Antibody Fv variants against a Rhizophagus ubiquitin-like domain-containing protein

Target (residues written without a prefix): MANISLNCLIVLVGDFNDVQCNAVHQTITISTGQHVSDLENAIRARLELEDVPLSLYQIHPGSVQENKIDSGDPISKYYKGQPDAEFFHVTVYSH

Starting Fv (heavy chain H: and light chain L:, each numbered sequentially): VH: EVQLQESGPSLVKPSQTLSLTCSVTGVAINFALGNWIRKFPGNKFEYMGYIVLGDITNYNPSLKSRISFTRDTSKNQFYLKLNSVTTEDTATYYCAIGLRIIWGAGTTVTVSS VL: DVVMTQSPVSLPVSLGDQASISCRSSQSLLDKNGEIQLHWFLQKPGQSPKLLIYKASNRASGVPDRFSGSGSGTDFTFKISRVEAEDLGVYFCFQPLHWPYTFGGGTKLEIK

Here is the predicted structure of the unmutated complex.
């Protein structure tokens, strides 16, 4: 299992009313042996939000579409190693 | 290969609005950080701000309410408007994409009567 | 605003020399992940800037190994082990951690 850094794009709509514009990109370091629920918790901690339901989507460089990430899945299902750090890897919504 | 090209006027009169277009090829802008940066005479750079998904913008406070960004994902373009320009806004304007900044070619804008 | 102070302003060198450029920030550039948010760009004459080093010490793709970066906290160093003619231009440090993001004043690398 490897530690990877994921660039998360925080989409400031809905329940993210108190998140500052300069907080829209959050780089989270996580192990590929952890679960998506751990990534969700790390995002909540970074944004200082408790109990906000999150929806996470996987994105790829140049993609115009998003693929839903399930909370119960291991990170390794979606990310085998360190993705390209130039781009966002995850979009994050409230709900 | 990712490429960015700025377009717009090279000369703008004081008090007018400067409008620039960034055209992006090689990557979709949908989920990218779209940046505007300018370089003044004398090699001084200023990070002007960014636009991202949901049309969320963050502007350098030094530009106050004079600046606005928009984008059109169907054209793969993002835009800069800078109101009420003065000669102090004379600079080379760059658009850029990504978190570590892939720069466009740059366009020189002179503000002069 | 975080002030980024580069020295020297101008660095005349002979080809083959080692070059060393300093950048200091008025605040720590260590982020919540324990990573340093400091990048180095080169702008060659007539060109747009290009990324050389990201997060203080990592070479961008395609950047020769004669370029290196180091430092922590508020003090950072960029080095060229053997200067080549293609390395001439202006080098900038940049911090994308504290809003608004800021650049150093630049260091012009030139042949003496």
């Amino acid at each position: 299992m490897a530690n990877i850094s994921l660039n998360c794009l925080i989409v400031l709509v809905g329940d993210f009313n108190d998140v500052q514009c300069n907080a829209v990109h959050q780089t989270i370091t996580i192990s590929t042996g952890q679960h998506v629920s751990d990534l969700e918790n790390a995002i909540r901690a970074r944004l200082e939000l408790e109990d906000v339901p999150l929806s996470l989507y996987q994105i790829h460089p140049g993609s115009v579409q998003e693929n839903k990430i399930d909370s119960g899945d291991p990170i390794s299902k979606y990310y085998k190693g360190q993705p390209d750090a130039e781009f966002f890897h995850v979009t994050v919504y409230s709900h | 290969e990712v490429q960015l090209q700025e377009s717009g006027p090279s000369l703008v009169k004081p008090s007018q609005t400067l409008s620039l277009t960034c055209s992006v090829t090689g990557v979709a802008i949908n989920f990218a950080l779209g940046n505007w940066i300018r370089k003044f005479p004398g090699n001084k750079f200023e990070y002007m701000g960014y636009i991202v998904l949901g049309d969320i913008t963050n502007y350098n406070p030094s530009l106050k309410s004079r600046i606005s960004f928009t984008r059109d994902t169907s054209k793969n373009q993002f835009y800069l408007k800078l109101n009420s320009v003065t000669t102090e806004d004379t600079a080379t304007y760059y658009c850029a994409i990504g978190l570590r900044i892939i720069w466009g070619a740059g366009t020189t804008v002179t503000v002069s009567s | 605003d975080v002030v980024m102070t580069q020295s020297p302003v101008s660095l005349p060198v002979s080809l083959g020399d080692q070059a060393s450029i300093s950048c200091r920030s008025s605040q720590s550039l260590l982020d919540k992940n324990g990573e340093i948010q400091l990048h180095w760009f080169l702008q060659k004459p007539g060109q747009s800037p290009k990324l050389l080093i990201y997060k203080a010490s990592n070479r961008a793709s395609g950047v020769p190994d004669r370029f290196s970066g180091s430092g922590s906290g508020t003090d950072f160093t960029f080095k060229i082990s053997r200067v080549e003619a293609e390395d001439l231009g202006v080098y900038f440090c940049f911090q994308p951690l504290h809003w608004p993001y800021t650049f150093g004043g630049g260091t012009k690398l030139e042949i003496k």

All structures and all effects of the edits come from a prediction model's calculations, not from measurement.

Variant 1. Changing L:glutamate 35 to aspartate leaves the ranking essentially level with the starting design. Neither side chain at this CDR-L1 position makes a steady contact with the target, so the edit keeps the negative charge and shortens a residue that has no partner. The starting design remains the baseline.

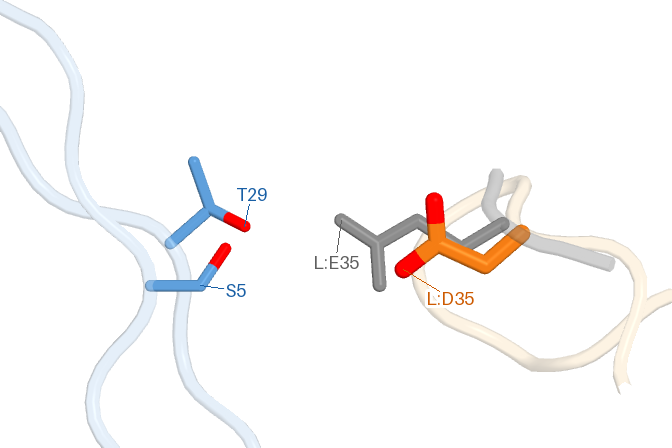
L:glutamate 35 to aspartate near target Ser5 and Thr29, with the old side chain in gray, the new one in orange and the target in blue. The close-ups each come from a single predicted structure, whose polar contacts are dashed; only those that persist from model to model count as bonds in the text.

Variant 2. With H:alanine 28 to tyrosine, in CDR-H1, the design is far superior by the score. Alanine touches only Gly62 of a target loop. Tyrosine lies against Gly62, Ser63 and Val64, and its main chain hydrogen-bonds to that of Pro61. Elsewhere H:Val27 reaches Pro61 and H:Ile102 reaches Glu86, while H:Phe31 gives up Ser63. A broad ring plausibly covers this stretch of small residues much better than a methyl group can. This variant becomes the baseline.

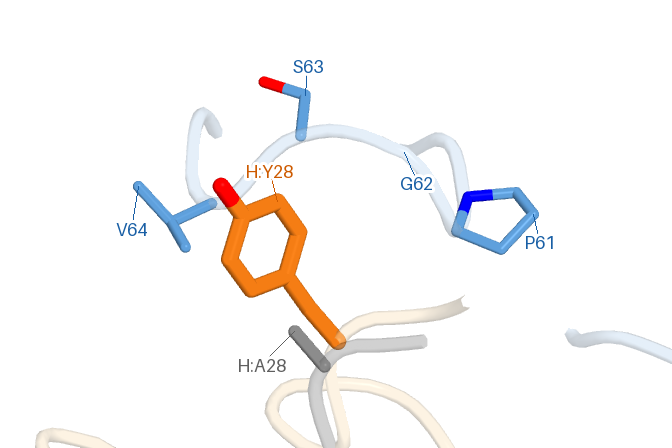
H:alanine 28 to tyrosine, shown with target Pro61, Gly62, Ser63 and Val64.

Variant 3. The edit H:tyrosine 28 to histidine underperforms the baseline in silico. Histidine keeps the main-chain bond to Pro61, touches the same three loop residues and even adds a hydrogen bond to the backbone of Gly62. The contacts alone therefore do not explain the drop, though the smaller, more polar ring may cover the loop less well. Tyrosine stays.

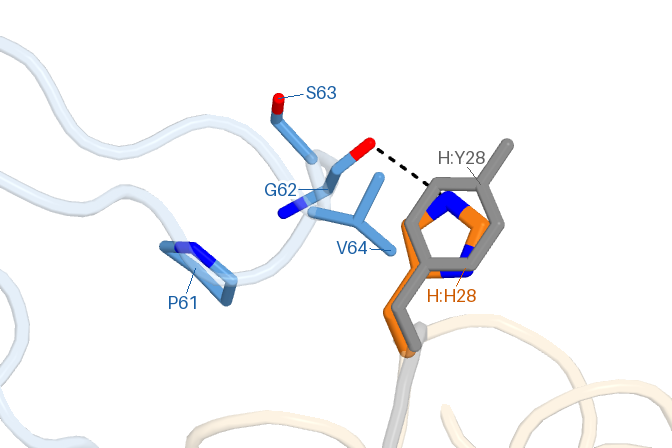
H:tyrosine 28 to histidine beside the target segment from Pro61 to Val64.

Variant 4. Converting H:phenylalanine 31 to asparagine is strongly disfavored by the calculation. In the baseline this CDR-H1 ring rests against target Ile59, Val64, Gln65 and Glu66. With asparagine, the model no longer places the Fv on the target with any confidence, so there are no new contacts to compare. The ring probably serves as a hydrophobic anchor that a short amide cannot replace, and it is retained.

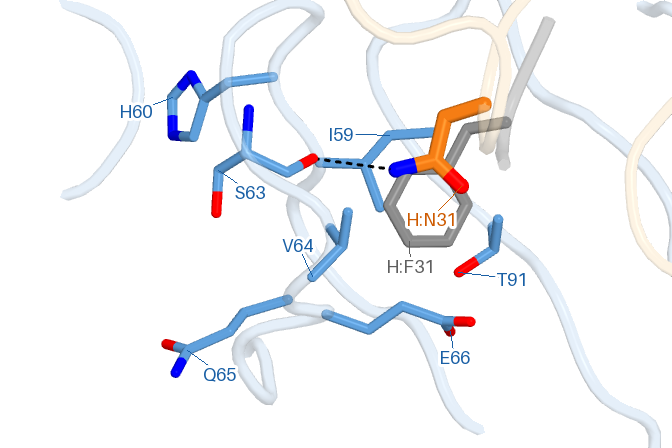
H:phenylalanine 31 to asparagine, with target residues including Ile59, Val64, Gln65, Glu66 and Thr91.

Variant 5. In CDR-H3, H:glycine 98 to proline ranks far lower than the baseline. Both residues only graze target Glu86. H:Ile102 loses its contact with Glu86 and L:Lys32 picks up Arg46, shifts that seem too modest to account for the result. Proline may forbid a backbone shape that glycine allows, just ahead of the closely engaged H:Leu99. The edit is dropped.

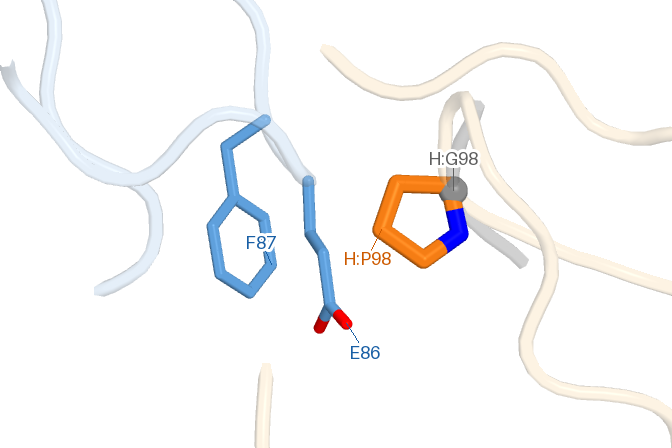
H:glycine 98 to proline next to target Glu86 and Phe87.

Variant 6. The calculation is about indifferent to H:glycine 54 to methionine, in CDR-H2. Glycine has no lasting contact, whereas methionine leans on target Val11. H:Ile56 also gains Val11, but H:Leu53 loses it. Coverage of this hydrophobic loop residue seems to be redistributed among neighbors rather than improved, and the baseline is unchanged.

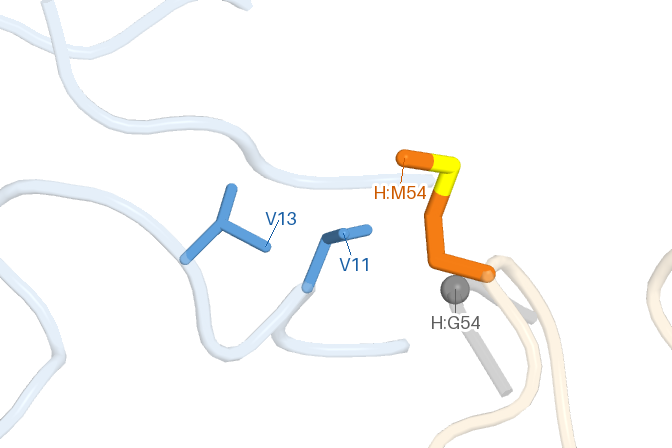
H:glycine 54 to methionine, drawn with target Val11 and Val13.

Variant 7. Replacing L:asparagine 33 with threonine makes no appreciable difference to the score. The CDR-L1 asparagine hydrogen-bonds to the backbone of Thr27, on a target strand, and to Arg46, on a helix. Threonine makes neither bond and only brushes Arg46, and H:Ile102 also comes away from Glu86. These polar links apparently contribute little, perhaps because water can satisfy the same groups. Asparagine stays in the baseline.

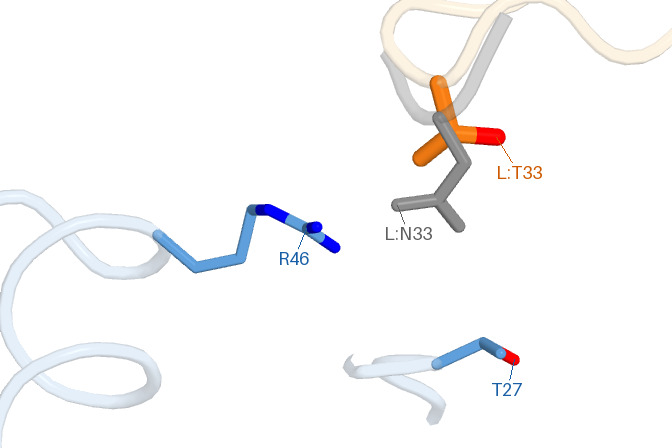
L:asparagine 33 to threonine facing target Thr27 and Arg46.

Variant 8. The edit H:tyrosine 28 to serine is predicted to diminish binding sharply. Serine preserves the main-chain hydrogen bond with Pro61 but loses the packing against Gly62, Ser63 and Val64. New contacts from H:Phe31 to Ser63 and from L:Lys32 to Arg46 do not compensate. This suggests that the value of position 28 lies largely in the surface its side chain covers, and that the backbone bond is not enough. Tyrosine is kept.

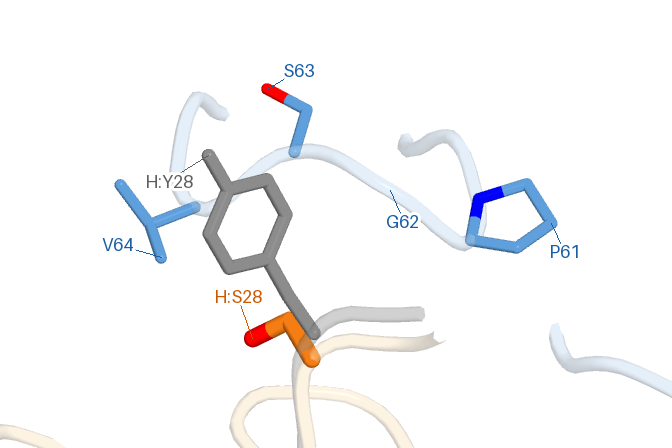
H:tyrosine 28 to serine alongside target Pro61, Gly62, Ser63 and Val64.

Variant 9. With H:leucine 99 to phenylalanine, the design is inferior by the score. This CDR-H3 leucine sits among Asn7 and His25 of the target's strands and the loop residues Glu86, Phe87 and Phe88, and it shares a main-chain hydrogen bond with Glu86. Phenylalanine touches all five residues but loses that bond. The bulkier, flat side chain may hold the two backbones apart. Leucine remains.

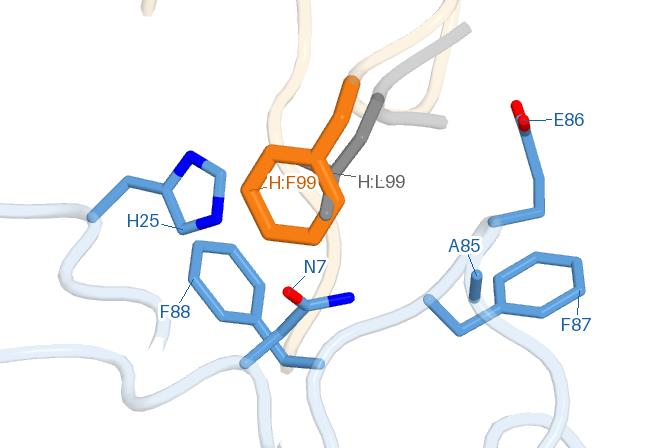
H:leucine 99 to phenylalanine among target Asn7, His25, Glu86, Phe87 and Phe88.

Variant 10. In CDR-H2, H:leucine 53 to histidine outperforms the baseline in silico. Histidine retains leucine's packing on target Leu9 and Val11 and adds a hydrogen bond to Tyr93, a strand residue. H:Ala32 also comes into contact with Phe87, and H:Val52 with Phe88. An imidazole plausibly suits this spot because it offers a flat face to the aliphatic residues and a nitrogen to the tyrosine hydroxyl. The edit joins H:Tyr28 in the new baseline.

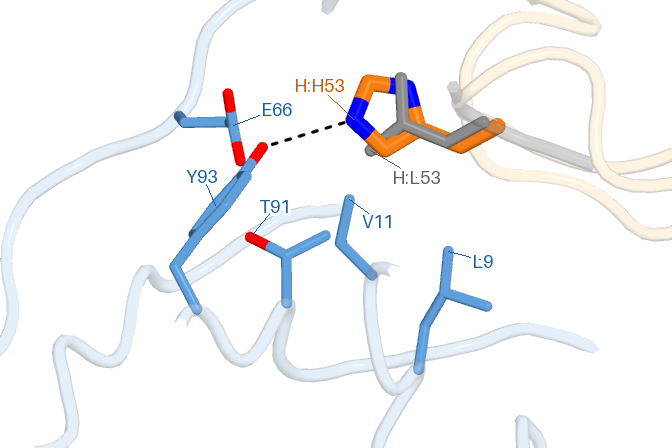
H:leucine 53 to histidine, with target residues including Leu9, Val11 and Tyr93.

Variant 11. Shortening H:leucine 99 to valine is disfavored by the calculation. Valine still occupies the same site and pairs its main chain with that of Glu86, but a second bond from its backbone to Glu86 disappears. So do the H:Ala32 contact with Phe87, the H:Val52 contact with Phe88 and the L:Asn33 bond to Thr27. Salt bridges form from H:Arg100 to Glu86 and from L:Lys32 to Glu48 without making up the difference. Since a larger and a smaller residue both fall short, leucine's particular shape seems to matter, and it is kept.

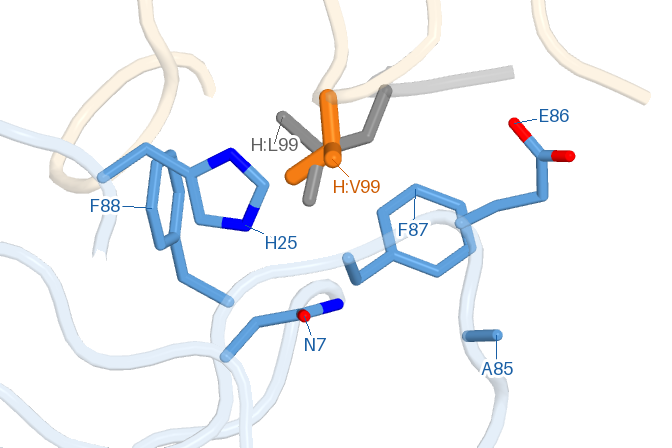
H:leucine 99 to valine, surrounded by target Asn7, His25 and Ala85 through Phe88.

Variant 12. The CDR-H3 edit H:isoleucine 101 to proline is predicted to boost binding. Isoleucine hydrogen-bonds through its backbone to target Glu86, whereas proline, which has no amide hydrogen, makes only glancing contact there. The contacts do not account for the gain. One possibility is that proline steadies the loop in the shape that presents H:Leu99 and H:Arg100 to the target. It is carried forward with H:Tyr28 and H:His53.

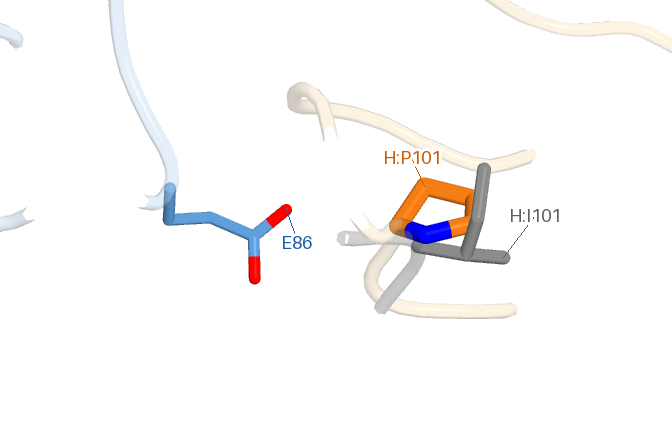
H:isoleucine 101 to proline beside target Glu86.

Variant 13. Exchanging H:valine 27 for asparagine ranks lower than the baseline. The CDR-H1 valine bridges two target loops by touching both Pro61 and Phe87. Asparagine holds on to Pro61 alone, and a new contact between H:Ile56 and Val11 does not offset the change. A polar amide is probably a poor partner for the Phe87 ring, so valine is retained.

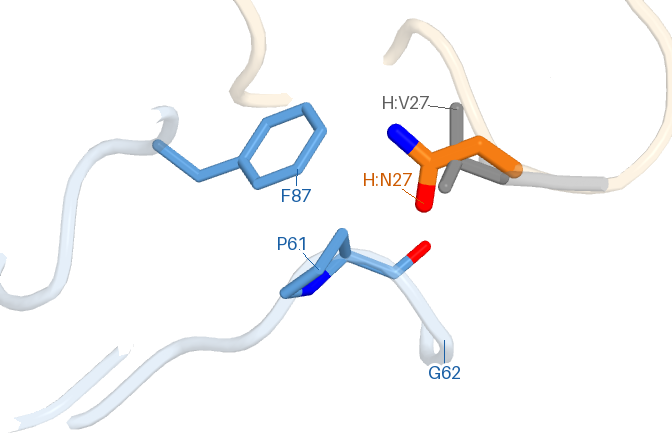
H:valine 27 to asparagine with target Pro61, Gly62 and Phe87.

Variant 14. With H:glycine 54 to arginine, the design is on a par with the baseline in silico. Glycine here just skims target Val11, while arginine packs against it, and H:Ile56 trades Val24 for Val11. As with methionine, a long side chain finds a contact without a clear benefit. The position seems tolerant of both size and charge, and it remains glycine.

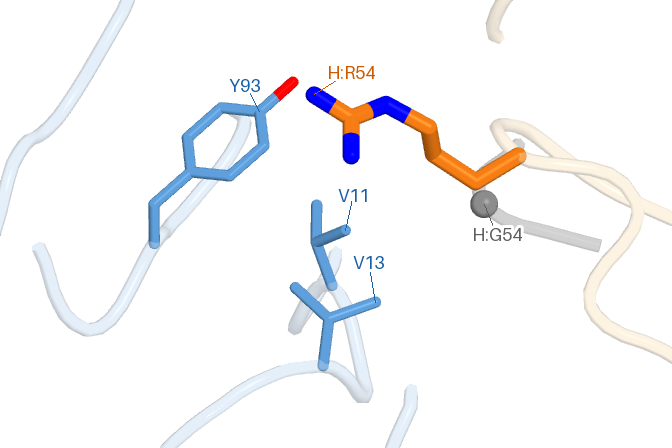
H:glycine 54 to arginine near target Val11, Val13 and Tyr93.

Variant 15. Repeated on the current baseline, L:glutamate 35 to aspartate again scores about the same. Neither acid engages the target consistently, so the heavy-chain edits adopted since the first variant have given this position no evident role. Glutamate stays.

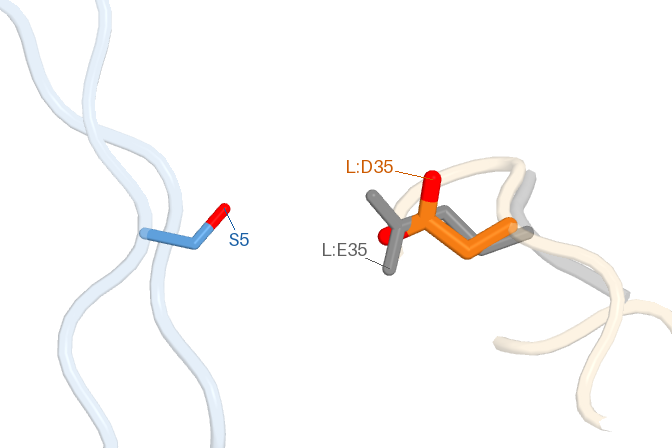
L:glutamate 35 to aspartate, shown with target Ser5.

Variant 16. In the presence of H:His53 and H:Pro101, H:tyrosine 28 to serine underperforms in silico, clearly but less steeply than before. Serine touches only Gly62, losing Ser63, Val64 and this time the main-chain bond to Pro61. H:Val27 also leaves Pro61. H:Asn30 gains a hydrogen bond to the Val64 backbone and H:Phe31 gains Ser63 and Gln65, which may soften the loss. The baseline keeps its tyrosine.

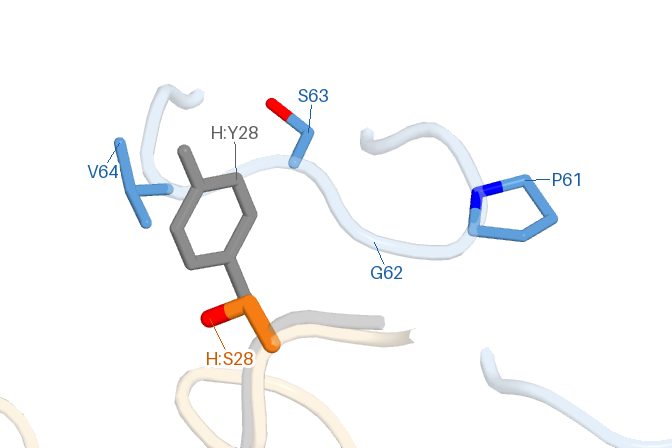
H:tyrosine 28 to serine against the target loop from Pro61 to Val64.

The best design overall is variant 12, which carries H:alanine 28 to tyrosine, H:leucine 53 to histidine and H:isoleucine 101 to proline. It ranks far higher than the starting Fv, and its interface is modelled with confidence.

Final Fv: VH: EVQLQESGPSLVKPSQTLSLTCSVTGVYINFALGNWIRKFPGNKFEYMGYIVHGDITNYNPSLKSRISFTRDTSKNQFYLKLNSVTTEDTATYYCAIGLRPIWGAGTTVTVSS VL: DVVMTQSPVSLPVSLGDQASISCRSSQSLLDKNGEIQLHWFLQKPGQSPKLLIYKASNRASGVPDRFSGSGSGTDFTFKISRVEAEDLGVYFCFQPLHWPYTFGGGTKLEIK

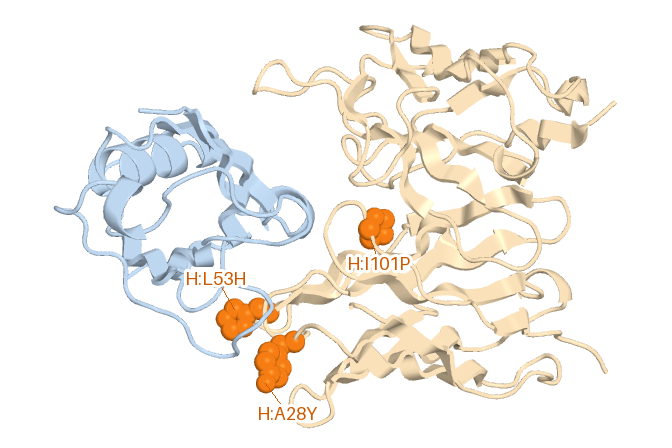
The final complex, with the target in pale blue, the Fv in pale orange and side chains that differ from the start as orange spheres.

For this target, the predictions favor an interface carried mainly by the heavy chain. The target loop from Ile59 to Glu66 is best met by two large aromatic residues: H:Tyr28 lying along Gly62 to Val64, and H:Phe31 against Ile59, Val64, Glu66 and nearby Thr91. Beside them, a nonpolar H:Val27 links Pro61 to Phe87. The site formed by Asn7, His25 and Glu86 to Phe88 prefers leucine at H:99, with its backbone bonded to Glu86. At Leu9, Val11 and Tyr93, the preferred residue is H:His53, which both packs and hydrogen-bonds. Within CDR-H3, the calculations favor glycine at H:98 and proline at H:101.

The predictions argue against small or more polar replacements at H:28 and H:31, an amide at H:27, phenylalanine or valine at H:99, and proline at H:98. The edits tried at H:54, L:33 and L:35 change little. Extra hydrogen bonds or salt bridges are not favored for their own sake, since variants that gain them while giving up a well-fitting side chain still rank lower.